Client: The target is a BRCT domain of bovine PAX-interacting protein 1. Its site spans helices, strands and loops, mixing charged side chains with aromatic and other nonpolar ones.

The target sequence is: VPEEMFKEVKYYAVGDLDPQVIQLLKAGKAKEVSYNALASHIISEDGDNPEVGEAREVFDLPVVKPSWVILSVQCGALLPVNGFSP

The starting antibody Fv is: VH: EVQLVESGGGLVQPGRSLRLSCTASGFTFEVTHISWVRQAPGKGLEWVAEIRTKSKNYHTEYAESVKGRFTISRDDSKSIVYLQMNSLRTEDTALYYCTRLQAPKKRKKKNDPDREMVWGKGTTVTVSS VL: DIQMTQSPSSVSASVGDRVTITCRASQSVDNDLNWYQQKPGKAPKLLIYAAKNLQSGVPSRFSGSGSGTDFTLTISSLQPEDFASYFCQQLDSFPLTFGGGTKVEME

Predicted starting complex, target first:
């Protein structure tokens, strides 16, 4: 994992994240936040969860699948959020 | 109209129990984390407890001063949060607010009631011999 | 637990004065800090969220600054309705602790 690749990422998880994804986020210096309003990114596998709807419509936050984390690490840089929408 | 309405406060003796209720209306309750915040007479604000949403497995958090004595719970079907307060002490005397502490980071739709912080008016708990 | 030390505990001021209130966290809370105003008999009202962002409907004479451990709320020109108590609260980690409060009162 590139050093500090996620340092600008403050994430709020909807549902449980795979421990591998959590480990990658931590290794890249991402921070988990307690409220979605504090987040820069919402991470969710489920696009139909009501909290995802709230994040998109109320808080205008990007919502990405956990694969965004994994593939960004594989590519060595933050990928655009487009294409990872659940 | 967006509201949180607390009830269940009263006068009780030390060592007794009370259950507070907080009824929510006017917003999407099941996606909202709810906290209790208390304020002793003439004193500052103290965060007491929070219950998380279903997506956080209804996780609960407590201030150290109440841990083991208070239990927060929720019923999403009724849009109600409860605070069960056992083994009450005189220092638990306070006005208890139910609150949604979340504020929007950016506002995109002006008519969405889910975007604002909400405080109730509070319910008074007095613990006295 | 993160301790929030708010100072001063009170300030006497006149209309038109510049008032500065500080909060210091015992460890970094990044920018996850709110400022509230509370008038007697009323619930707290959010003024500033995420350290520096003005809540909708709050006058521009209020401003917030700081990050990490040291935070400041400034009222650039005190108005009669600003005599109240002010609280900070960190939202970085549970428990979501408040500062002890600052009472702003008429000189």
């Amino acid at each position: 994992v590139p050093e500090e690749m996620f340092k600008e990422v403050k994430y709020y998880a909807v549902g449980d994240l795979d421990p591998q994804v959590i480990q990658l986020l931590k290794a890249g210096k991402a921070k988990e936040v307690s409220y979605n309003a504090l987040a820069s990114h919402i991470i969710s596998e489920d696009g139909d969860n009501p909290e995802v709807g709230e994040a998109r419509e109320v808080f205008d936050l990007p919502v990405v699948k956990p694969s965004w984390v994994i593939l960004s690490v594989q590519c060595g840089a933050l990928l655009p959020v487009n294409g990872f929408s659940p | 109209e967006v509201q949180l309405v607390e009830s269940g406060g009263g006068l009780v003796q030390p060592g007794r129990s009370l259950r507070l209720s907080c009824t929510a209306s006017g917003f999407t309750f099941e996606v909202t984390h709810i906290s209790w915040v208390r304020q002793a007479p003439g004193k500052g604000l103290e965060w007491v407890a929070e219950i998380r949403t279903k997506s956080k497995n209804y996780h609960t958090e407590y201030a150290e001063s109440v841990k083991g004595r208070f239990t927060i719970s929720r019923d999403d079907s009724k849009s109600i949060v409860y605070l069960q307060m056992n083994s009450l002490r005189t220092e638990d005397t306070a006005l208890y607010y139910c609150t949604r502490l979340q504020a929007p980071k950016k506002r995109k739709k002006k008519n969405d009631p889910d975007r604002e912080m909400v405080w109730g008016k509070g319910t008074t708990v007095t613990v006295s011999s | 637990d993160i301790q929030m030390t708010q100072s001063p505990s009170s300030v006497s001021a006149s209309v038109g004065d510049r008032v500065t209130i500080t909060c210091r966290a015992s460890q970094s809370v990044d920018n996850d800090l709110n400022w509230y105003q509370q008038k007697p008999g009323k619930a707290p009202k959010l003024l500033i969220y995420a350290a520096k962002n003005l809540q909708s409907g709050v006058p521009s004479r209020f401003s917030g600054s700081g990050s990490g451990t040291d935070f400041t709320l400034t009222i650039s020109s005190l108005q009669p309705e600003d005599f109240a108590s002010y609280f900070c609260q960190q939202l970085d980690s549970f428990p979501l602790t408040f500062g002890g409060g600052t009472k702003v009162e008429m000189e």

Consultant: All effects on binding here are estimated from computed structures, and none has been tested experimentally. Numbering is sequential along each chain. Antibody residues carry VH or VL, and unprefixed residues belong to the target.

Client: VH R52, in CDR-H2, hydrogen-bonds to the backbone of S34. What does VH R52T do?

Consultant: It is predicted to weaken binding, so the starting design remains the current lead. The mutant has no reliable pose, but threonine is probably too short to reach that backbone.

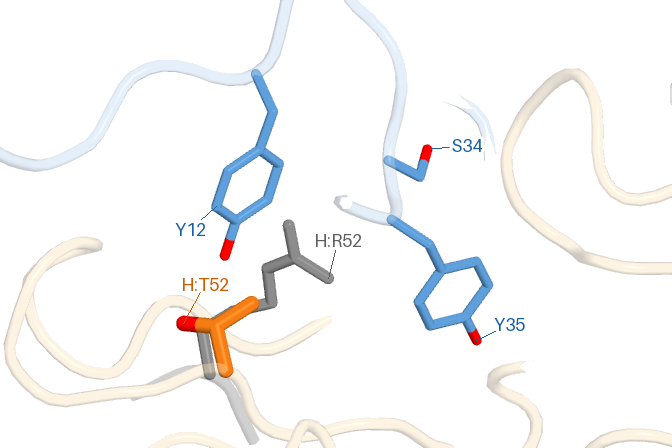
VH R52T is shown with the old side chain gray, the new one orange, and target Y12, S34 and Y35 blue. Only one of the repeated predictions is pictured each time, with dashes for its possible hydrogen bonds; the text follows the consensus of the predictions, so the two can differ.

Client: And VH H33W + VH S55Q? In CDR-H1, VH H33 hydrogen-bonds to Y12 and rests against Y35. In CDR-H2, VH S55 hydrogen-bonds to E51 and, backbone to backbone, to G15.

Consultant: Expect a much weaker binder, with no dependable placement. Either larger side chain might crowd the interface, but their effects cannot be separated.

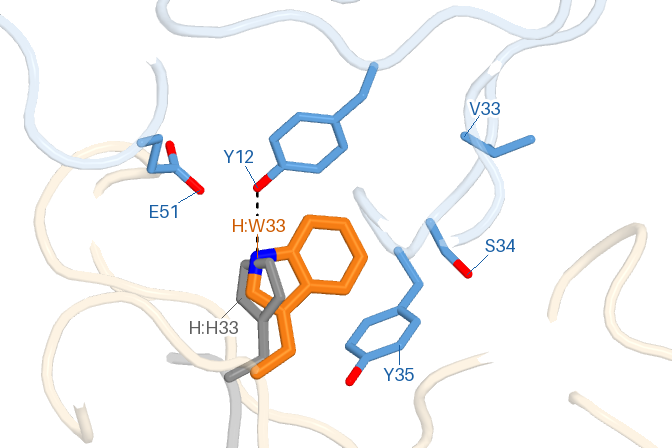
VH H33W is shown with target Y12, Y35 and E51.

Client: VH S55L + VH L101K changes that serine and a CDR-H3 leucine lying against Y35. How does it fare?

Consultant: It is predicted to be very damaging, and its pose is uncertain. Losing the serine hydroxyl or burying a charge beside Y35 could be responsible.

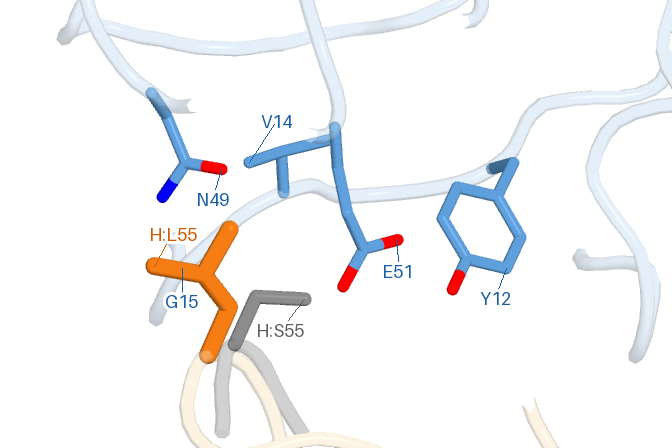
VH S55L, laid onto the earlier design's pose, appears with target G15, N49 and E51.

Client: VL D32, in CDR-L1, forms salt bridges with K10 and K31. What about VL D32N?

Consultant: It is predicted to be tolerated, without gain, and is not kept. Asparagine only grazes L38, and VH D114 loses contact with V58. Those bridges may contribute little overall, perhaps because other VL aspartates also pair with K31.

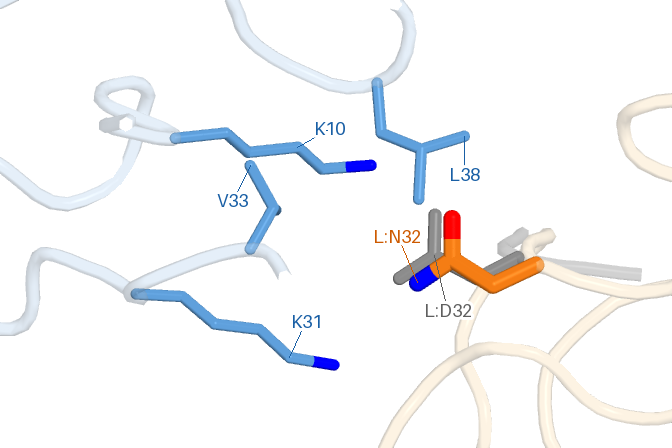
VL D32N is shown with target K10, K31 and L38.

Client: Next is VH V31T + VH D114N. The CDR-H1 valine touches P50, E51 and E54, while the CDR-H3 aspartate touches V58 and lies near E54.

Consultant: This is predicted to strengthen binding and becomes the current lead. Threonine keeps the P50 and E51 contacts and hydrogen-bonds to E54; asparagine stays against V58. VH Q102 loses its contacts with N36 and A37. The new bond, relief of charge repulsion with E54, or both may explain the gain.

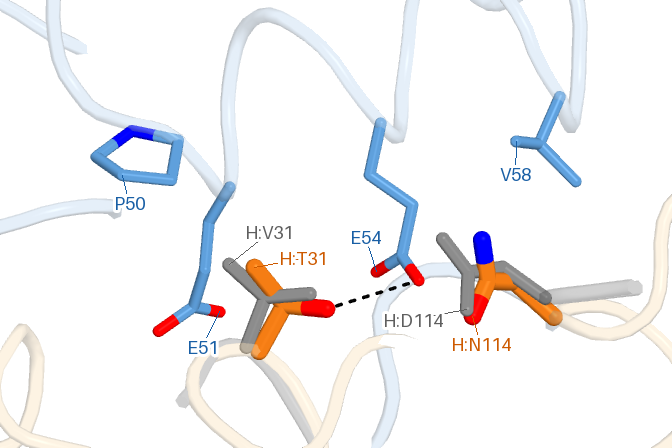
VH V31T + VH D114N appears with target P50, E51, E54 and V58.

Client: What about VH T31R + VH R107I, replacing that threonine and a CDR-H3 arginine that brushes V58 and F59?

Consultant: The pair is expected to hurt. VH R31 hydrogen-bonds to the P50 backbone and touches E54 without bonding to it, while VH I107 makes no lasting contact. Losing the E54 bond may matter, though neither edit is isolated.

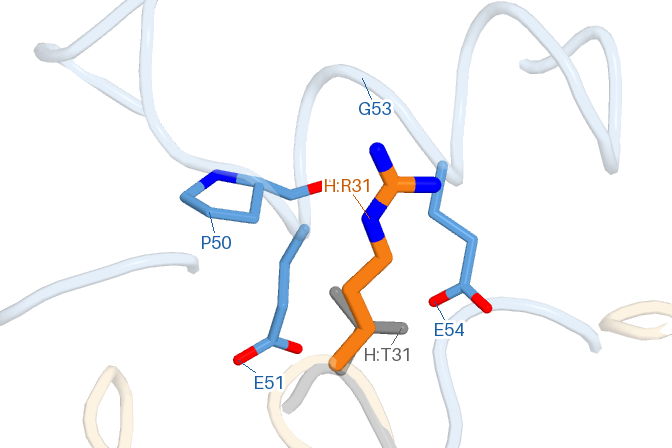
VH T31R is shown with target P50, E51 and E54.

Client: VH A103, in CDR-H3, only skims A37, L38 and F59. What does VH A103P do?

Consultant: It is predicted to be advantageous and joins the current lead. Proline nestles against Y35 and L38, although VL D30 loses its packing against K31 and VL N31 its hydrogen bond to K10. The ring probably fills nonpolar space and may stiffen the loop.

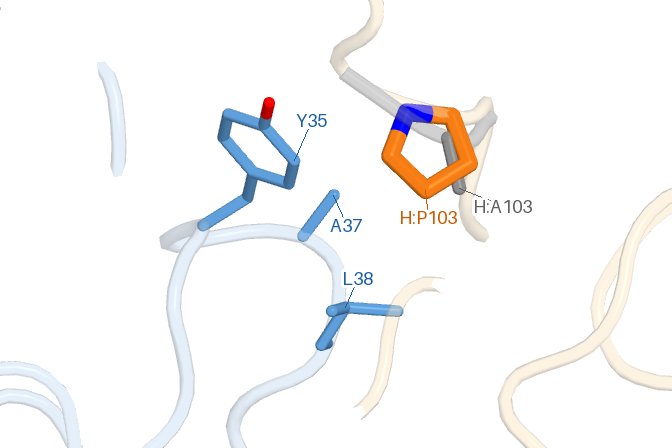
VH A103P is shown with target Y35, A37 and L38.

Client: How about VH S55R alone, at the serine bonded to G15 and E51?

Consultant: It is predicted to weaken binding sharply, and no trustworthy pose emerges. Despite the acidic partner nearby, arginine is probably too bulky.

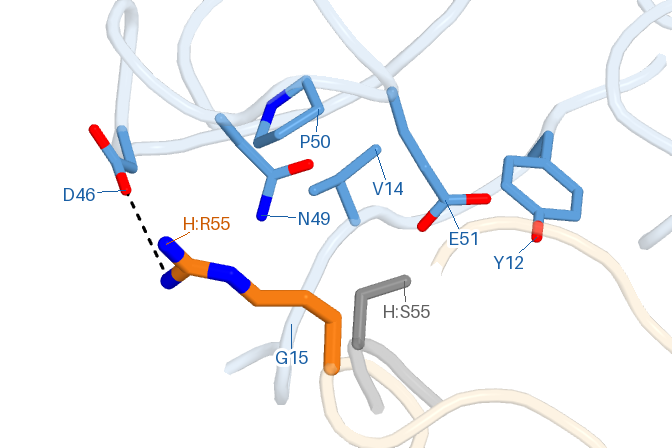
VH S55R is shown with target G15, D46, N49 and E51.

Client: Consider VH R52Y + VH K105I + VL L96F. The arginine bonds to the S34 backbone. The CDR-H3 lysine touches A37, F59 and L61 and hydrogen-bonds to the A39 backbone. The CDR-L3 leucine meets Y35.

Consultant: This mutant is expected to be a far weaker binder. Tyrosine hardly touches S34, isoleucine keeps only A37 and F59, and phenylalanine contacts S34 and Y35. VH R115 gains contact with F59, but the added packing may not repay the lost hydrogen bonds.

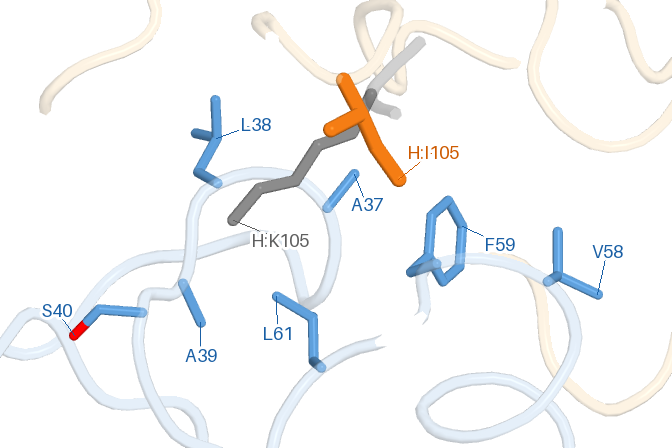
VH K105I is shown with target A37, A39, F59 and L61.

Client: And VH P103A + VH N114H + VL D32F? The proline touches Y35 and L38, the asparagine touches V58, and the aspartate pairs with K10 and K31 while contacting L38.

Consultant: Together they are predicted to be damaging. Alanine just brushes A37 and F59, histidine has no stable contact, and phenylalanine lies against K10, K31, V33 and L38 without salt bridges. Undoing the helpful proline likely contributes.

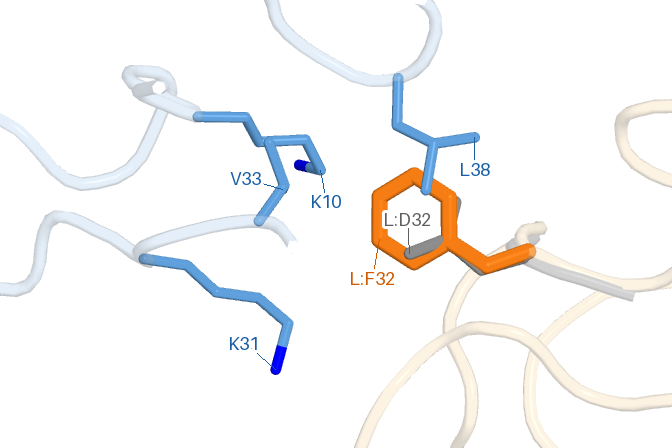
VL D32F is shown with target K10, K31, V33 and L38.

Client: What does VH N114H do by itself, at the asparagine against V58?

Consultant: It is expected to hurt. Histidine again finds no steady partner, suggesting that its ring fits poorly where the smaller amide sits.

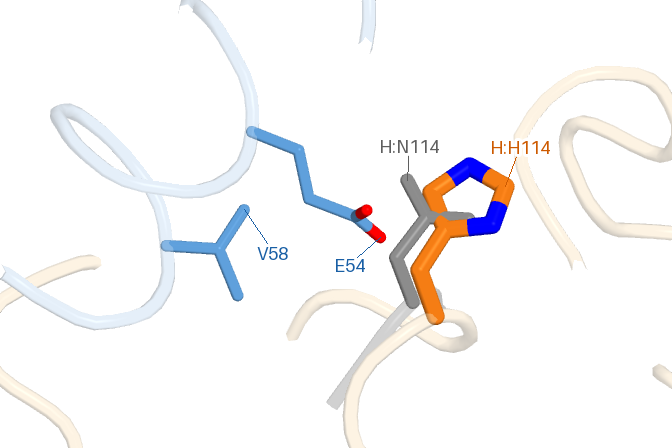
VH N114H is shown with target E54 and V58.

Client: Back at the serine bonded to G15 and E51, what about VH S55H?

Consultant: It is predicted to weaken binding greatly. Histidine keeps the G15 bond and adds one to N49, but merely touches E51. Every mutant replacing this serine fares badly, suggesting that its small size and its bond to E51 matter.

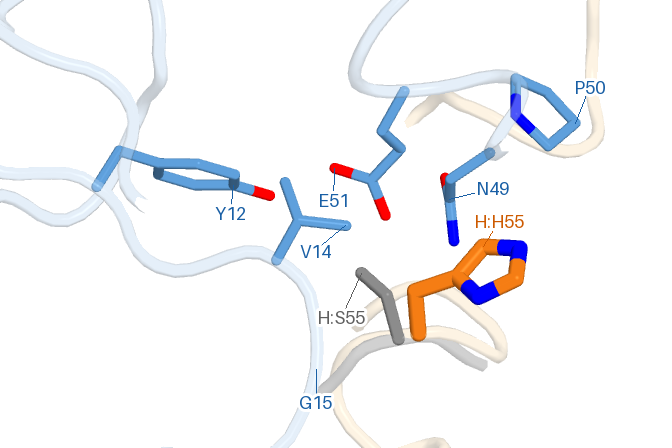
VH S55H is shown with target G15, N49 and E51.

Client: Take VH S35G + VH D112N + VL D92T. The CDR-H1 serine grazes Y35, the CDR-H3 aspartate touches V58, and the CDR-L3 aspartate forms a salt bridge with K31.

Consultant: Predicted binding is about unchanged, so the current lead stays. Glycine has no steady contact, asparagine keeps V58, threonine rests against K31, and VH K105 loses A37. This bridge also looks dispensable, unless the other edits compensate.

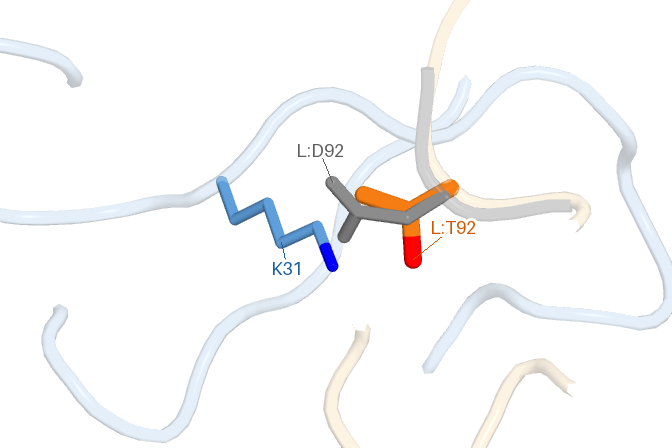
VL D92T is shown with target K31.

Client: What about VH T31W + VH E50M + VH P103M? The threonine touches P50 and E51 and bonds to E54. The CDR-H2 glutamate touches and hydrogen-bonds to Y35, and the proline meets Y35 and L38.

Consultant: This is expected to hurt badly, and its placement is unresolved. Lost hydrogen bonds and added bulk are plausible causes, but no single edit can be blamed.

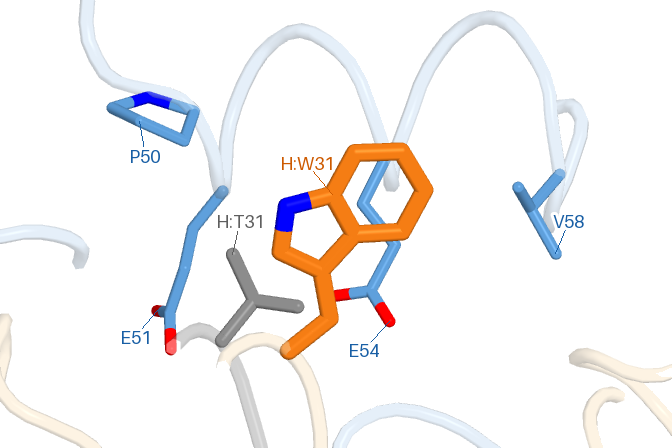
VH T31W is shown with target P50, E51 and E54.

Client: And VH K108P + VH D112H + VL V29I? In CDR-H3, the lysine touches D60 and the aspartate V58. The CDR-L1 valine has no consistent target contact.

Consultant: This is expected to be a stronger binder and becomes the current lead. Proline makes no lasting contact, histidine stays against V58, isoleucine skims K31, and VH N114 gains a hydrogen bond to E54. The edited residues' own contacts explain little; a better-positioned CDR-H3 is one possibility.

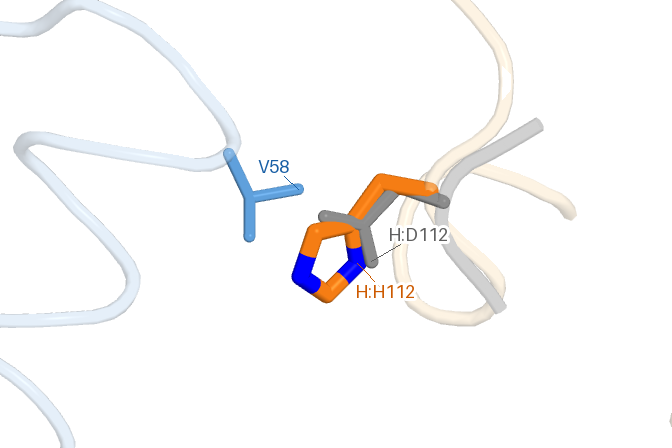
VH D112H is shown with target V58.

Client: Which design is best overall?

Consultant: That one, predicted to bind far more strongly than the start. It carries VH V31T + VH A103P + VH K108P + VH D112H + VH D114N + VL V29I.

Its sequence is: VH: EVQLVESGGGLVQPGRSLRLSCTASGFTFETTHISWVRQAPGKGLEWVAEIRTKSKNYHTEYAESVKGRFTISRDDSKSIVYLQMNSLRTEDTALYYCTRLQPPKKRPKKNHPNREMVWGKGTTVTVSS VL: DIQMTQSPSSVSASVGDRVTITCRASQSIDNDLNWYQQKPGKAPKLLIYAAKNLQSGVPSRFSGSGSGTDFTLTISSLQPEDFASYFCQQLDSFPLTFGGGTKVEME

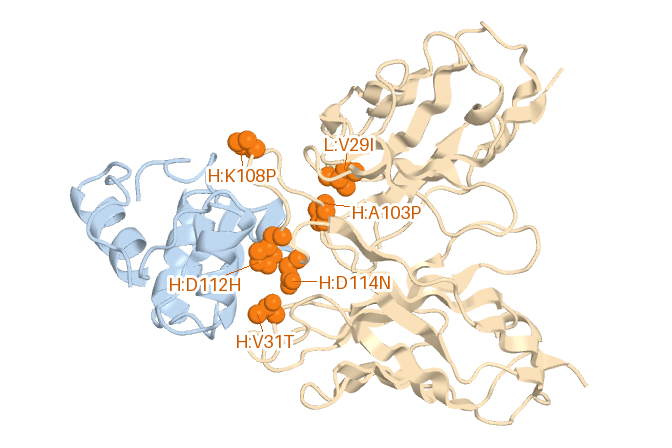
The final complex shows the target in pale blue, the binder in pale orange, and side chains changed from the start as orange spheres.

Client: What does this target want from a binder?

Consultant: The predictions favor surrounding Y35 with VH H33, VH E50, VH Q102, VL L91, VL L96 and a proline at VH 103, the only edit that helps in isolation. They favor compact, neutral hydrogen-bonding groups at the acidic patch: VH T53 and VH S55 for E51, and VH T31 and VH N114 for E54. The best model also has long side chains at VH R52, reaching the S34 backbone, and VH K105, against F59 and L61, while VH H112 and VH R115 cover V58.

Individual VL salt bridges to K10 and K31 appear less important. The predictions argue against shortening VH R52, placing histidine at VH 114 and, above all, enlarging VH S55. Bulk at VH 31 also looks risky, though that evidence comes only from combined edits.